Q: A tryptophan sits on a helix of the target, with arginines nearby. The target is a methylated-DNA-[protein]-cysteine S-methyltransferase DNA binding domain-containing protein: MSFSSAVIDIVRSIPRGSVASYGQIAIMAGNPRGARGVVWILRSSSRKYDLPWHRVLRVDGCIALRSGDGREEQISLLEAEGVPAPAGRVDMLTYRWNPRKMQNS

The starting minibinder has 84 residues: LSPRIRRIIRRIIRRFRRYAGRNRERAIRLLRSLVAALAARDPDTAFNTTEDIYDFAEDNGLDEEELDSLMTSLFEEWFEEEDL

Co-folded model of the target and the binder:
């Protein structure tokens, strides 16, 4: 499985109402150094594969996208899922996806 | 590789031309490795080499903002031209 295919599968698996960081996705996809690659894959492939790209953020909870470049759309999509993003920042302590915990629950 | 990708690579190379000696040889080797990985459609090697290029830039005091802009443009073009 290629890194790109793994990233797509992992991002597709993020549940509604949860978020993940680019670095978290990179580690799960098998390349801990691949966070920039995750950004680039999501920029190029999210529409093609209908990915929930809005569920992927920086590790500090800040939205990486700039105003006019999808930031407002990401905020809107997150809030529609019950994930508050005031001023473009999500509380990662509350909303970060924990697939090991969710698997066990 | 497309003409747009080759143009972006040439701009990255120009940023690295100022080095001499062992640092220049390392910069050239890293850039050649990136080109080879892109041509081979090997994303894992391309991403790892890119991180080595960012480490080199940080270690040598290069302005990472322009490098980040060029790298983002490079990979956006590359992914549009490649199947995932």

How do they meet?

A: All structures and binding outcomes here are computed predictions, not assay results. The binder's third and fourth helices surround target Trp40, while its acidic residues pair with target Arg33, Arg36 and Arg43. Every mutation is in the binder, and the starting design is our first lead.

Q: Glutamate 51 to aspartate shortens a residue that touches target Arg33 and salt-bridges Arg36. Is this a stronger or weaker candidate?

A: Much weaker, by prediction, with no reliable bound arrangement. The shorter acid probably reaches Arg36 less easily.

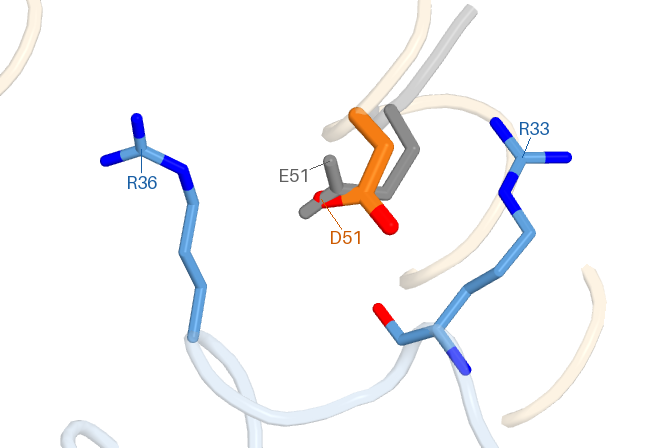
Glutamate 51 to aspartate near target Arg33 and Arg36, with the old side chain gray, the new orange and target residues blue. The close-ups each come from a single predicted structure, whose polar contacts are dashed; the discussion ignores those that don't recur across predictions.

Q: Take tyrosine 54 to tryptophan, phenylalanine 79 to leucine and leucine 84 to phenylalanine. Tyr54 touches target Arg36, Phe79 touches Trp40, Ile41 and Ser44, and Leu84 has no steady partner. Does this variant bind less well?

A: Yes, far less well in the prediction. It finds no convincing placement, and the three effects cannot be separated.

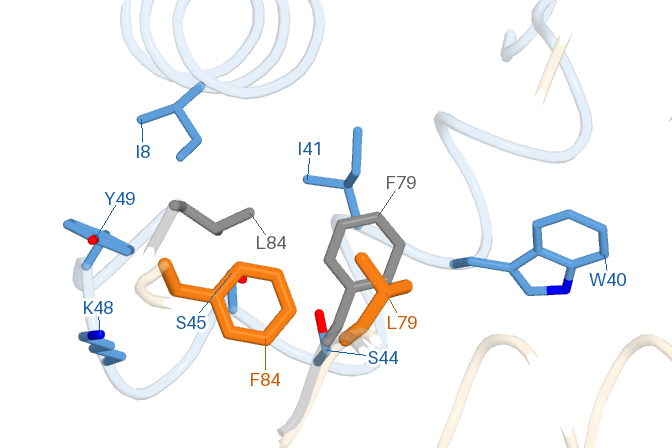
Phenylalanine 79 to leucine and leucine 84 to phenylalanine, overlaid on the lead's pose near target Trp40 and Lys48.

Q: How do aspartate 68 to methionine and leucine 84 to isoleucine look? Only Asp68 meets the target, grazing Arg36.

A: Poor; predicted binding deteriorates sharply. No clear complex emerges, which such sparse contacts do not explain.

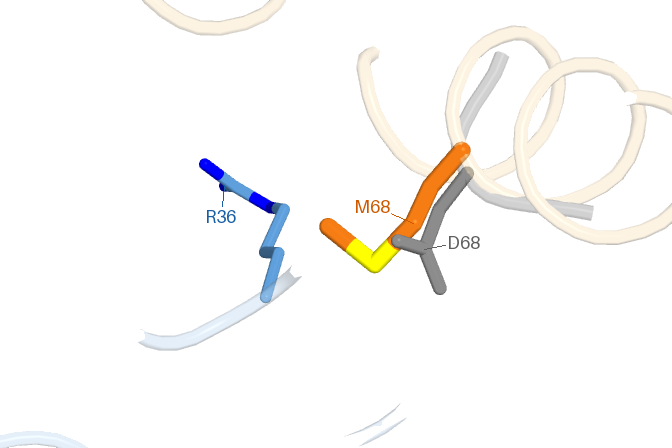
Aspartate 68 to methionine, overlaid on the lead's pose near target Arg36.

Q: Imagine aspartate 52 to proline with glutamate 76 to aspartate, where the originals salt-bridge target Arg33 and Arg43 respectively. How would affinity compare?

A: Far lower affinity is expected, with the placement uncertain. Proline removes a charge and may distort the binder's third helix.

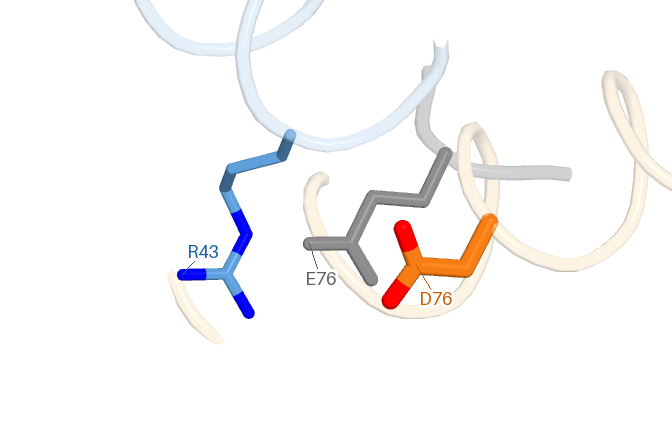
Glutamate 76 to aspartate beside target Arg43.

Q: Binder Asp52 and Asp55 pair with target Arg33, and Asp68 grazes Arg36. Tell me plainly whether aspartate 52 to glutamate, aspartate 55 to asparagine and aspartate 68 to threonine help or harm.

A: They greatly harm predicted binding, leaving no dependable pose. Losing two negative charges near arginines may be responsible.

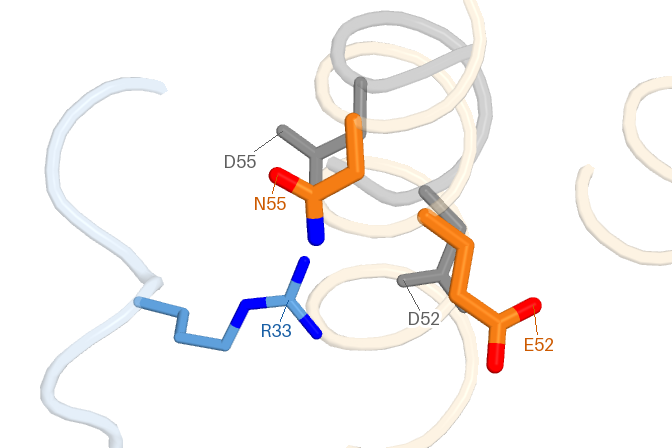
Aspartate 55 to asparagine and aspartate 52 to glutamate, overlaid on the lead's pose near target Arg33.

Q: Glutamate 51 to aspartate again shortens target Arg36's partner, now with threonine 72 to alanine. Thr72 hydrogen-bonds to target Trp40. Stronger or weaker?

A: Much weaker as modelled, with no settled pose. Alanine cannot make that hydrogen bond, though Asp51 alone already does comparable harm.

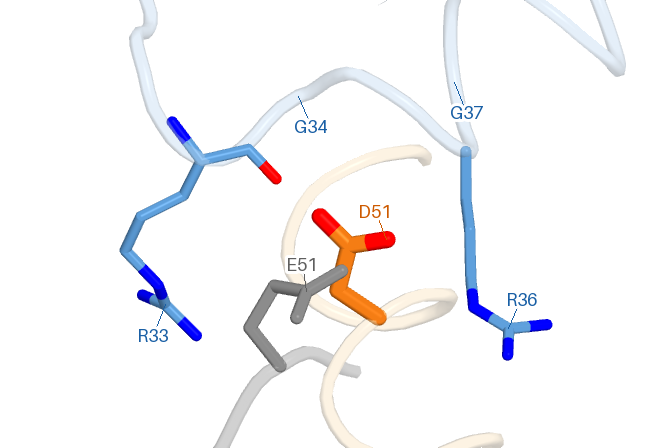
Glutamate 51 to aspartate near target Arg33, Arg36 and Gly37.

Q: Proline 43 to glutamate replaces a residue that just brushes target Ser4. Does it bind less well?

A: No, it is predicted to bind far better, and becomes the current lead. Glu43 hydrogen-bonds to the backbone of target Phe3 and Ser4, and to Ser4's side chain. Its carboxylate probably caps the start of that helix, where backbone NH groups lack partners.

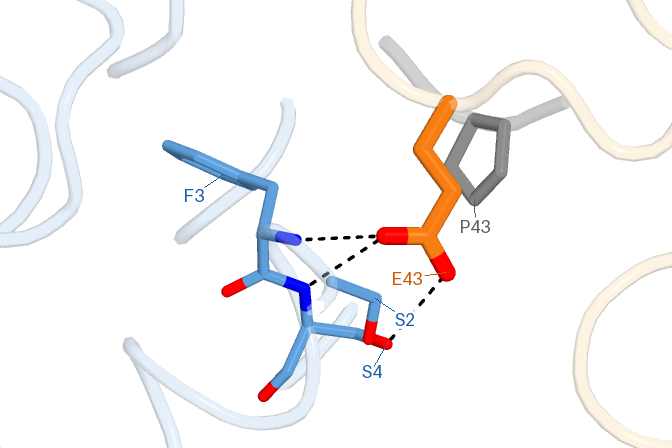
Proline 43 to glutamate beside target Ser2, Phe3 and Ser4.

Q: How does glutamate 43 to lysine look, with tyrosine 54 to phenylalanine? They alter that hydrogen-bonding residue and the ring against target Arg36.

A: Poor; computed binding falls steeply. Lys43 only skims target Ser4, Phe54 touches Arg36 and Trp40, and binder Asp44 loses a hydrogen bond to target Asn31. Lysine's inability to accept the helix's hydrogen bonds is a plausible cause.

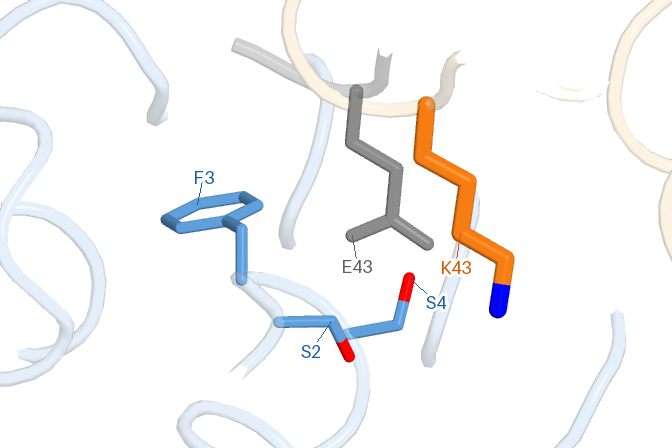
Glutamate 43 to lysine beside target Phe3 and Ser4.

Q: Imagine tyrosine 54 to phenylalanine with methionine 71 to glutamine. The originals rest against target Arg36 and Trp40 respectively. How would affinity compare?

A: Predicted affinity is much lower, with no trustworthy pose. Either the missing hydroxyl or added polarity beside Trp40 could matter.

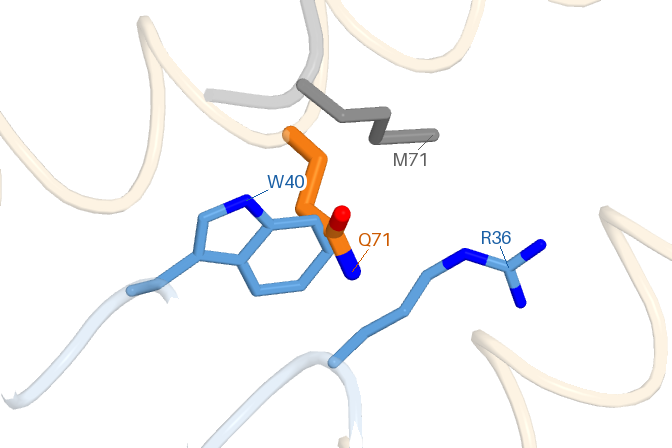
Methionine 71 to glutamine, overlaid on the lead's pose near target Arg36 and Trp40.

Q: Do methionine 71 to isoleucine and phenylalanine 75 to valine help or harm? Both originals touch target Trp40.

A: They harm modelled binding severely, and no definite complex emerges. These beta-branched residues suit helices less well and may leave gaps around the tryptophan.

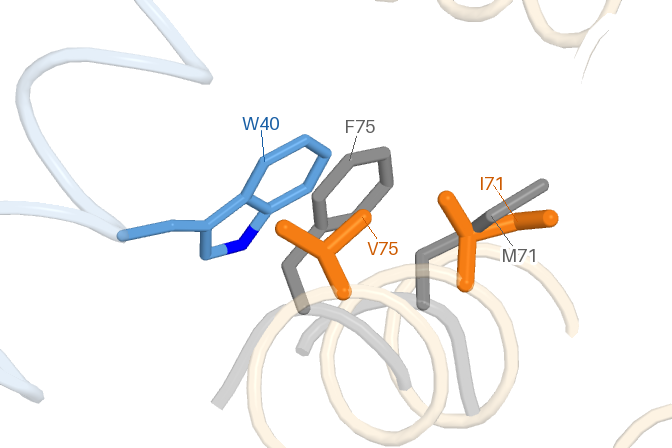
Phenylalanine 75 to valine and methionine 71 to isoleucine, overlaid on the lead's pose near target Trp40.

Q: Consider isoleucine 13 to valine and glutamate 76 to aspartate. Ile13 has no steady target contact, while Glu76 pairs with target Arg43. Stronger or weaker?

A: Neither; predicted binding is about equal, so the current lead stays. Val13 remains off the interface and Asp76 keeps the salt bridge, suggesting some tolerance for length there.

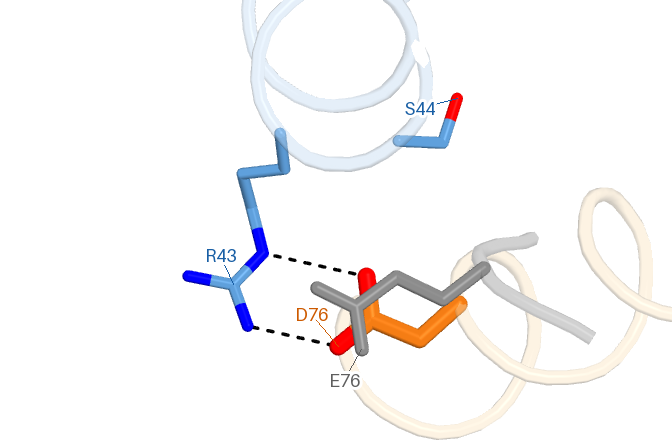
Glutamate 76 to aspartate beside target Arg43 and Ser44.

Q: Binder Asp68 now grazes target Trp40, while Phe79 touches Trp40, Ile41 and Ser44. With aspartate 68 to lysine and phenylalanine 79 to leucine, does the variant bind less well?

A: Yes, far less well as computed, with its position unresolved. Lysine may be repelled by the target's arginines, though its effect is not isolated.

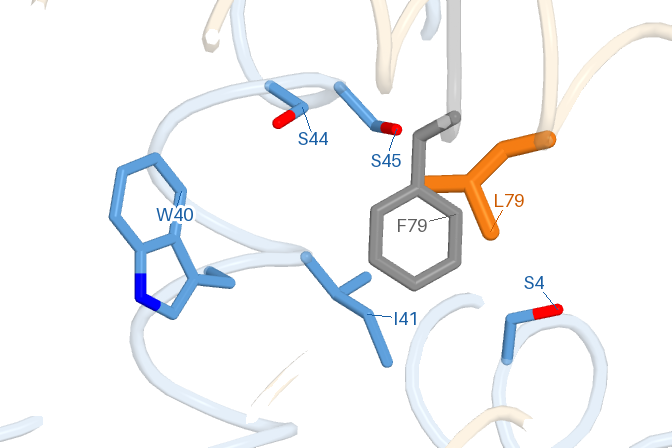
Phenylalanine 79 to leucine near target Trp40, Ile41 and Ser44.

Q: How do asparagine 48 to aspartate, aspartate 52 to tryptophan and phenylalanine 75 to threonine look? The originals contact target Asn31, Arg33 and Trp40 respectively.

A: Poor; expected binding drops heavily, without a credible pose. Disturbing a hydrogen bond, a salt bridge and aromatic packing together is probably too much.

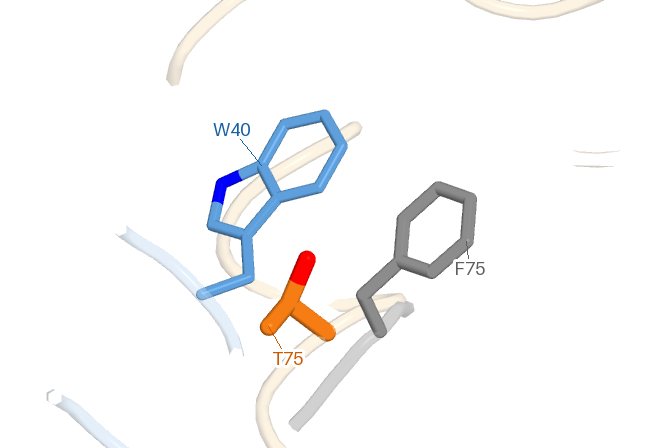
Phenylalanine 75 to threonine, overlaid on the lead's pose near target Trp40.

Q: Imagine aspartate 44 to asparagine, threonine 50 to alanine and phenylalanine 79 to leucine. Asp44 hydrogen-bonds to target Asn31, and the others touch Trp40. How would affinity compare?

A: Predicted affinity is higher, making this the current lead. Asn44 keeps the hydrogen bond and also nestles against Asn31. Ala50 and Leu79 still touch target Trp40, while binder Met71 loses that contact and Phe47 gains target Ile41. Smaller side chains may let the helices settle better, but no single mutation earns the credit. Leu79 also appears in two losing variants, so its context seems to matter.

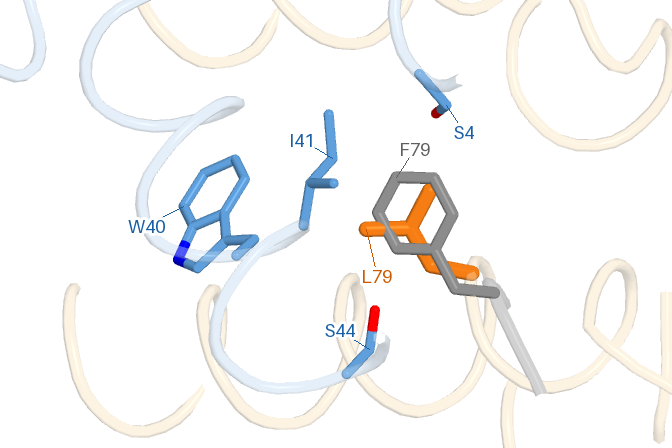
Phenylalanine 79 to leucine near target Trp40 and Ile41.

Q: Do glutamate 76 to leucine and aspartate 83 to glycine help or harm? The originals salt-bridge target Arg43 and Lys48 respectively.

A: They help predicted binding, and both join the current lead. Leu76 lies against target Trp40, Arg43 and Ser44, while the backbones of Gly83 and Leu84 hydrogen-bond to target Lys48 and Ser44 respectively. Broader packing and a more flexible tail may outweigh two exposed salt bridges.

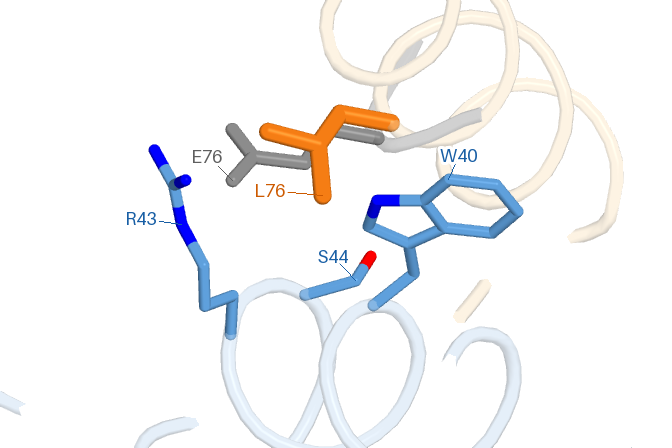
Glutamate 76 to leucine beside target Trp40, Arg43 and Ser44.

Q: Phenylalanine 47 to serine replaces a ring touching target Phe3, Gly37, Trp40 and Ile41. Stronger or weaker?

A: Much weaker, the prediction suggests, with no reliable placement. Small, polar serine probably leaves that hydrophobic hollow unfilled.

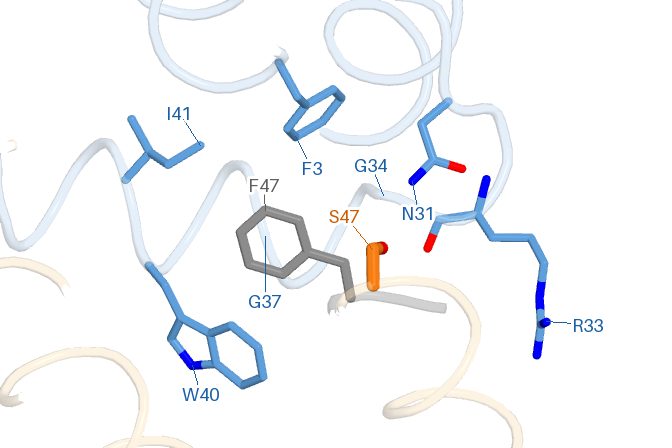
Phenylalanine 47 to serine, overlaid on the lead's pose near target Phe3, Gly37, Trp40 and Ile41.

Q: Binder Phe75 touches target Trp40, and Leu84's backbone bonds to Ser44. With phenylalanine 75 to tryptophan and leucine 84 to valine, does the variant bind less well?

A: Yes, less well as modelled. Both contacts persist and Val84 adds target Ser4, but binder Phe47 loses target Ile41 and binder Asn48 loses target Arg33. The larger ring may nudge the binder out of position.

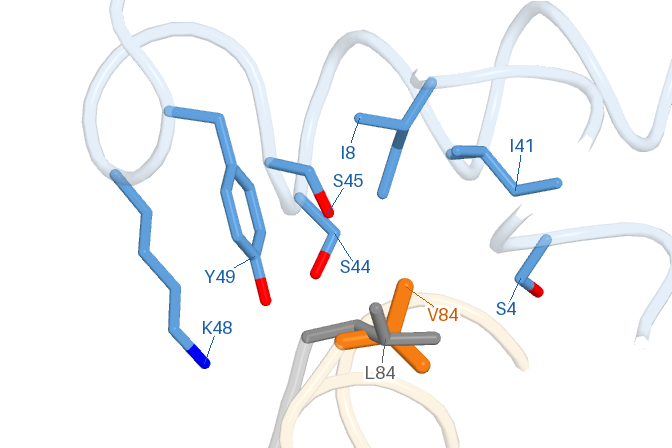
Leucine 84 to valine near target Ser4, Ser44 and Lys48.

Q: How does glutamate 51 to arginine look? Glu51 salt-bridges target Arg36.

A: Poor; predicted binding deteriorates. Arg51 loses that bridge and sits near target Arg33, where like charges probably repel. Binder Asp68 pairs with Arg36 instead, perhaps compensating in part.

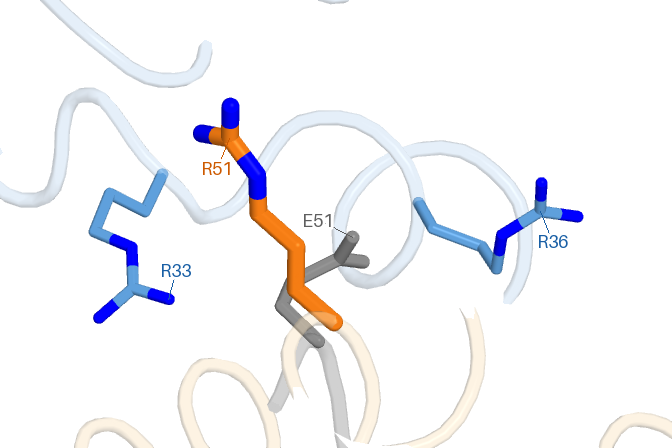
Glutamate 51 to arginine near target Arg33 and Arg36.

Q: Which design is best overall?

A: The current lead, predicted to bind far better than the start: LSPRIRRIIRRIIRRFRRYAGRNRERAIRLLRSLVAALAARDENTAFNTAEDIYDFAEDNGLDEEELDSLMTSLFLEWLEEEGL

It carries proline 43 to glutamate, aspartate 44 to asparagine, threonine 50 to alanine, glutamate 76 to leucine, phenylalanine 79 to leucine and aspartate 83 to glycine.

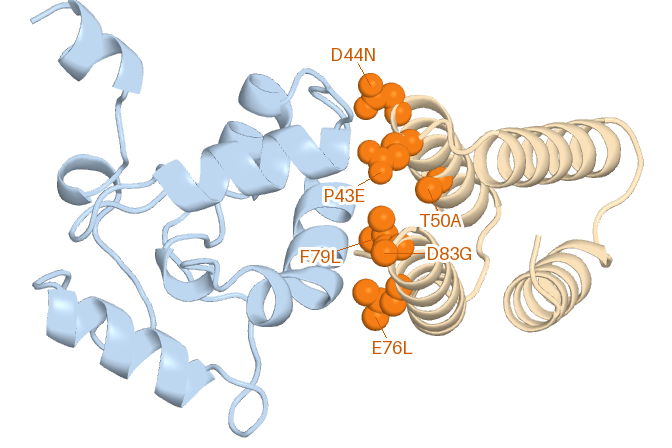
The final complex, with the target pale blue, the binder pale orange and side chains that differ from the start as orange spheres.

Q: What does this target want from a binder?

A: The predictions favor a fitted, mostly hydrophobic collar around target Trp40: binder Phe47, Tyr54 and Phe75, small Ala50, and Leu76 and Leu79, with Thr72 supplying a hydrogen bond. They favor glutamate at binder position 43, facing the backbone of target Phe3 and Ser4, the only gain traced to a single mutation.

They also favor acids facing two target arginines: full-length Glu51 for Arg36, and Asp52 and Asp55 for Arg33. Binder Asn44 and Asn48 add hydrogen bonds to target Asn31. The predictions argue against shortening or reversing the charge of Glu51, or making position 47 small and polar. Less certainly, since those mutations come in groups, they disfavor lysine at 43 or 68, proline at 52 and resizing Phe75.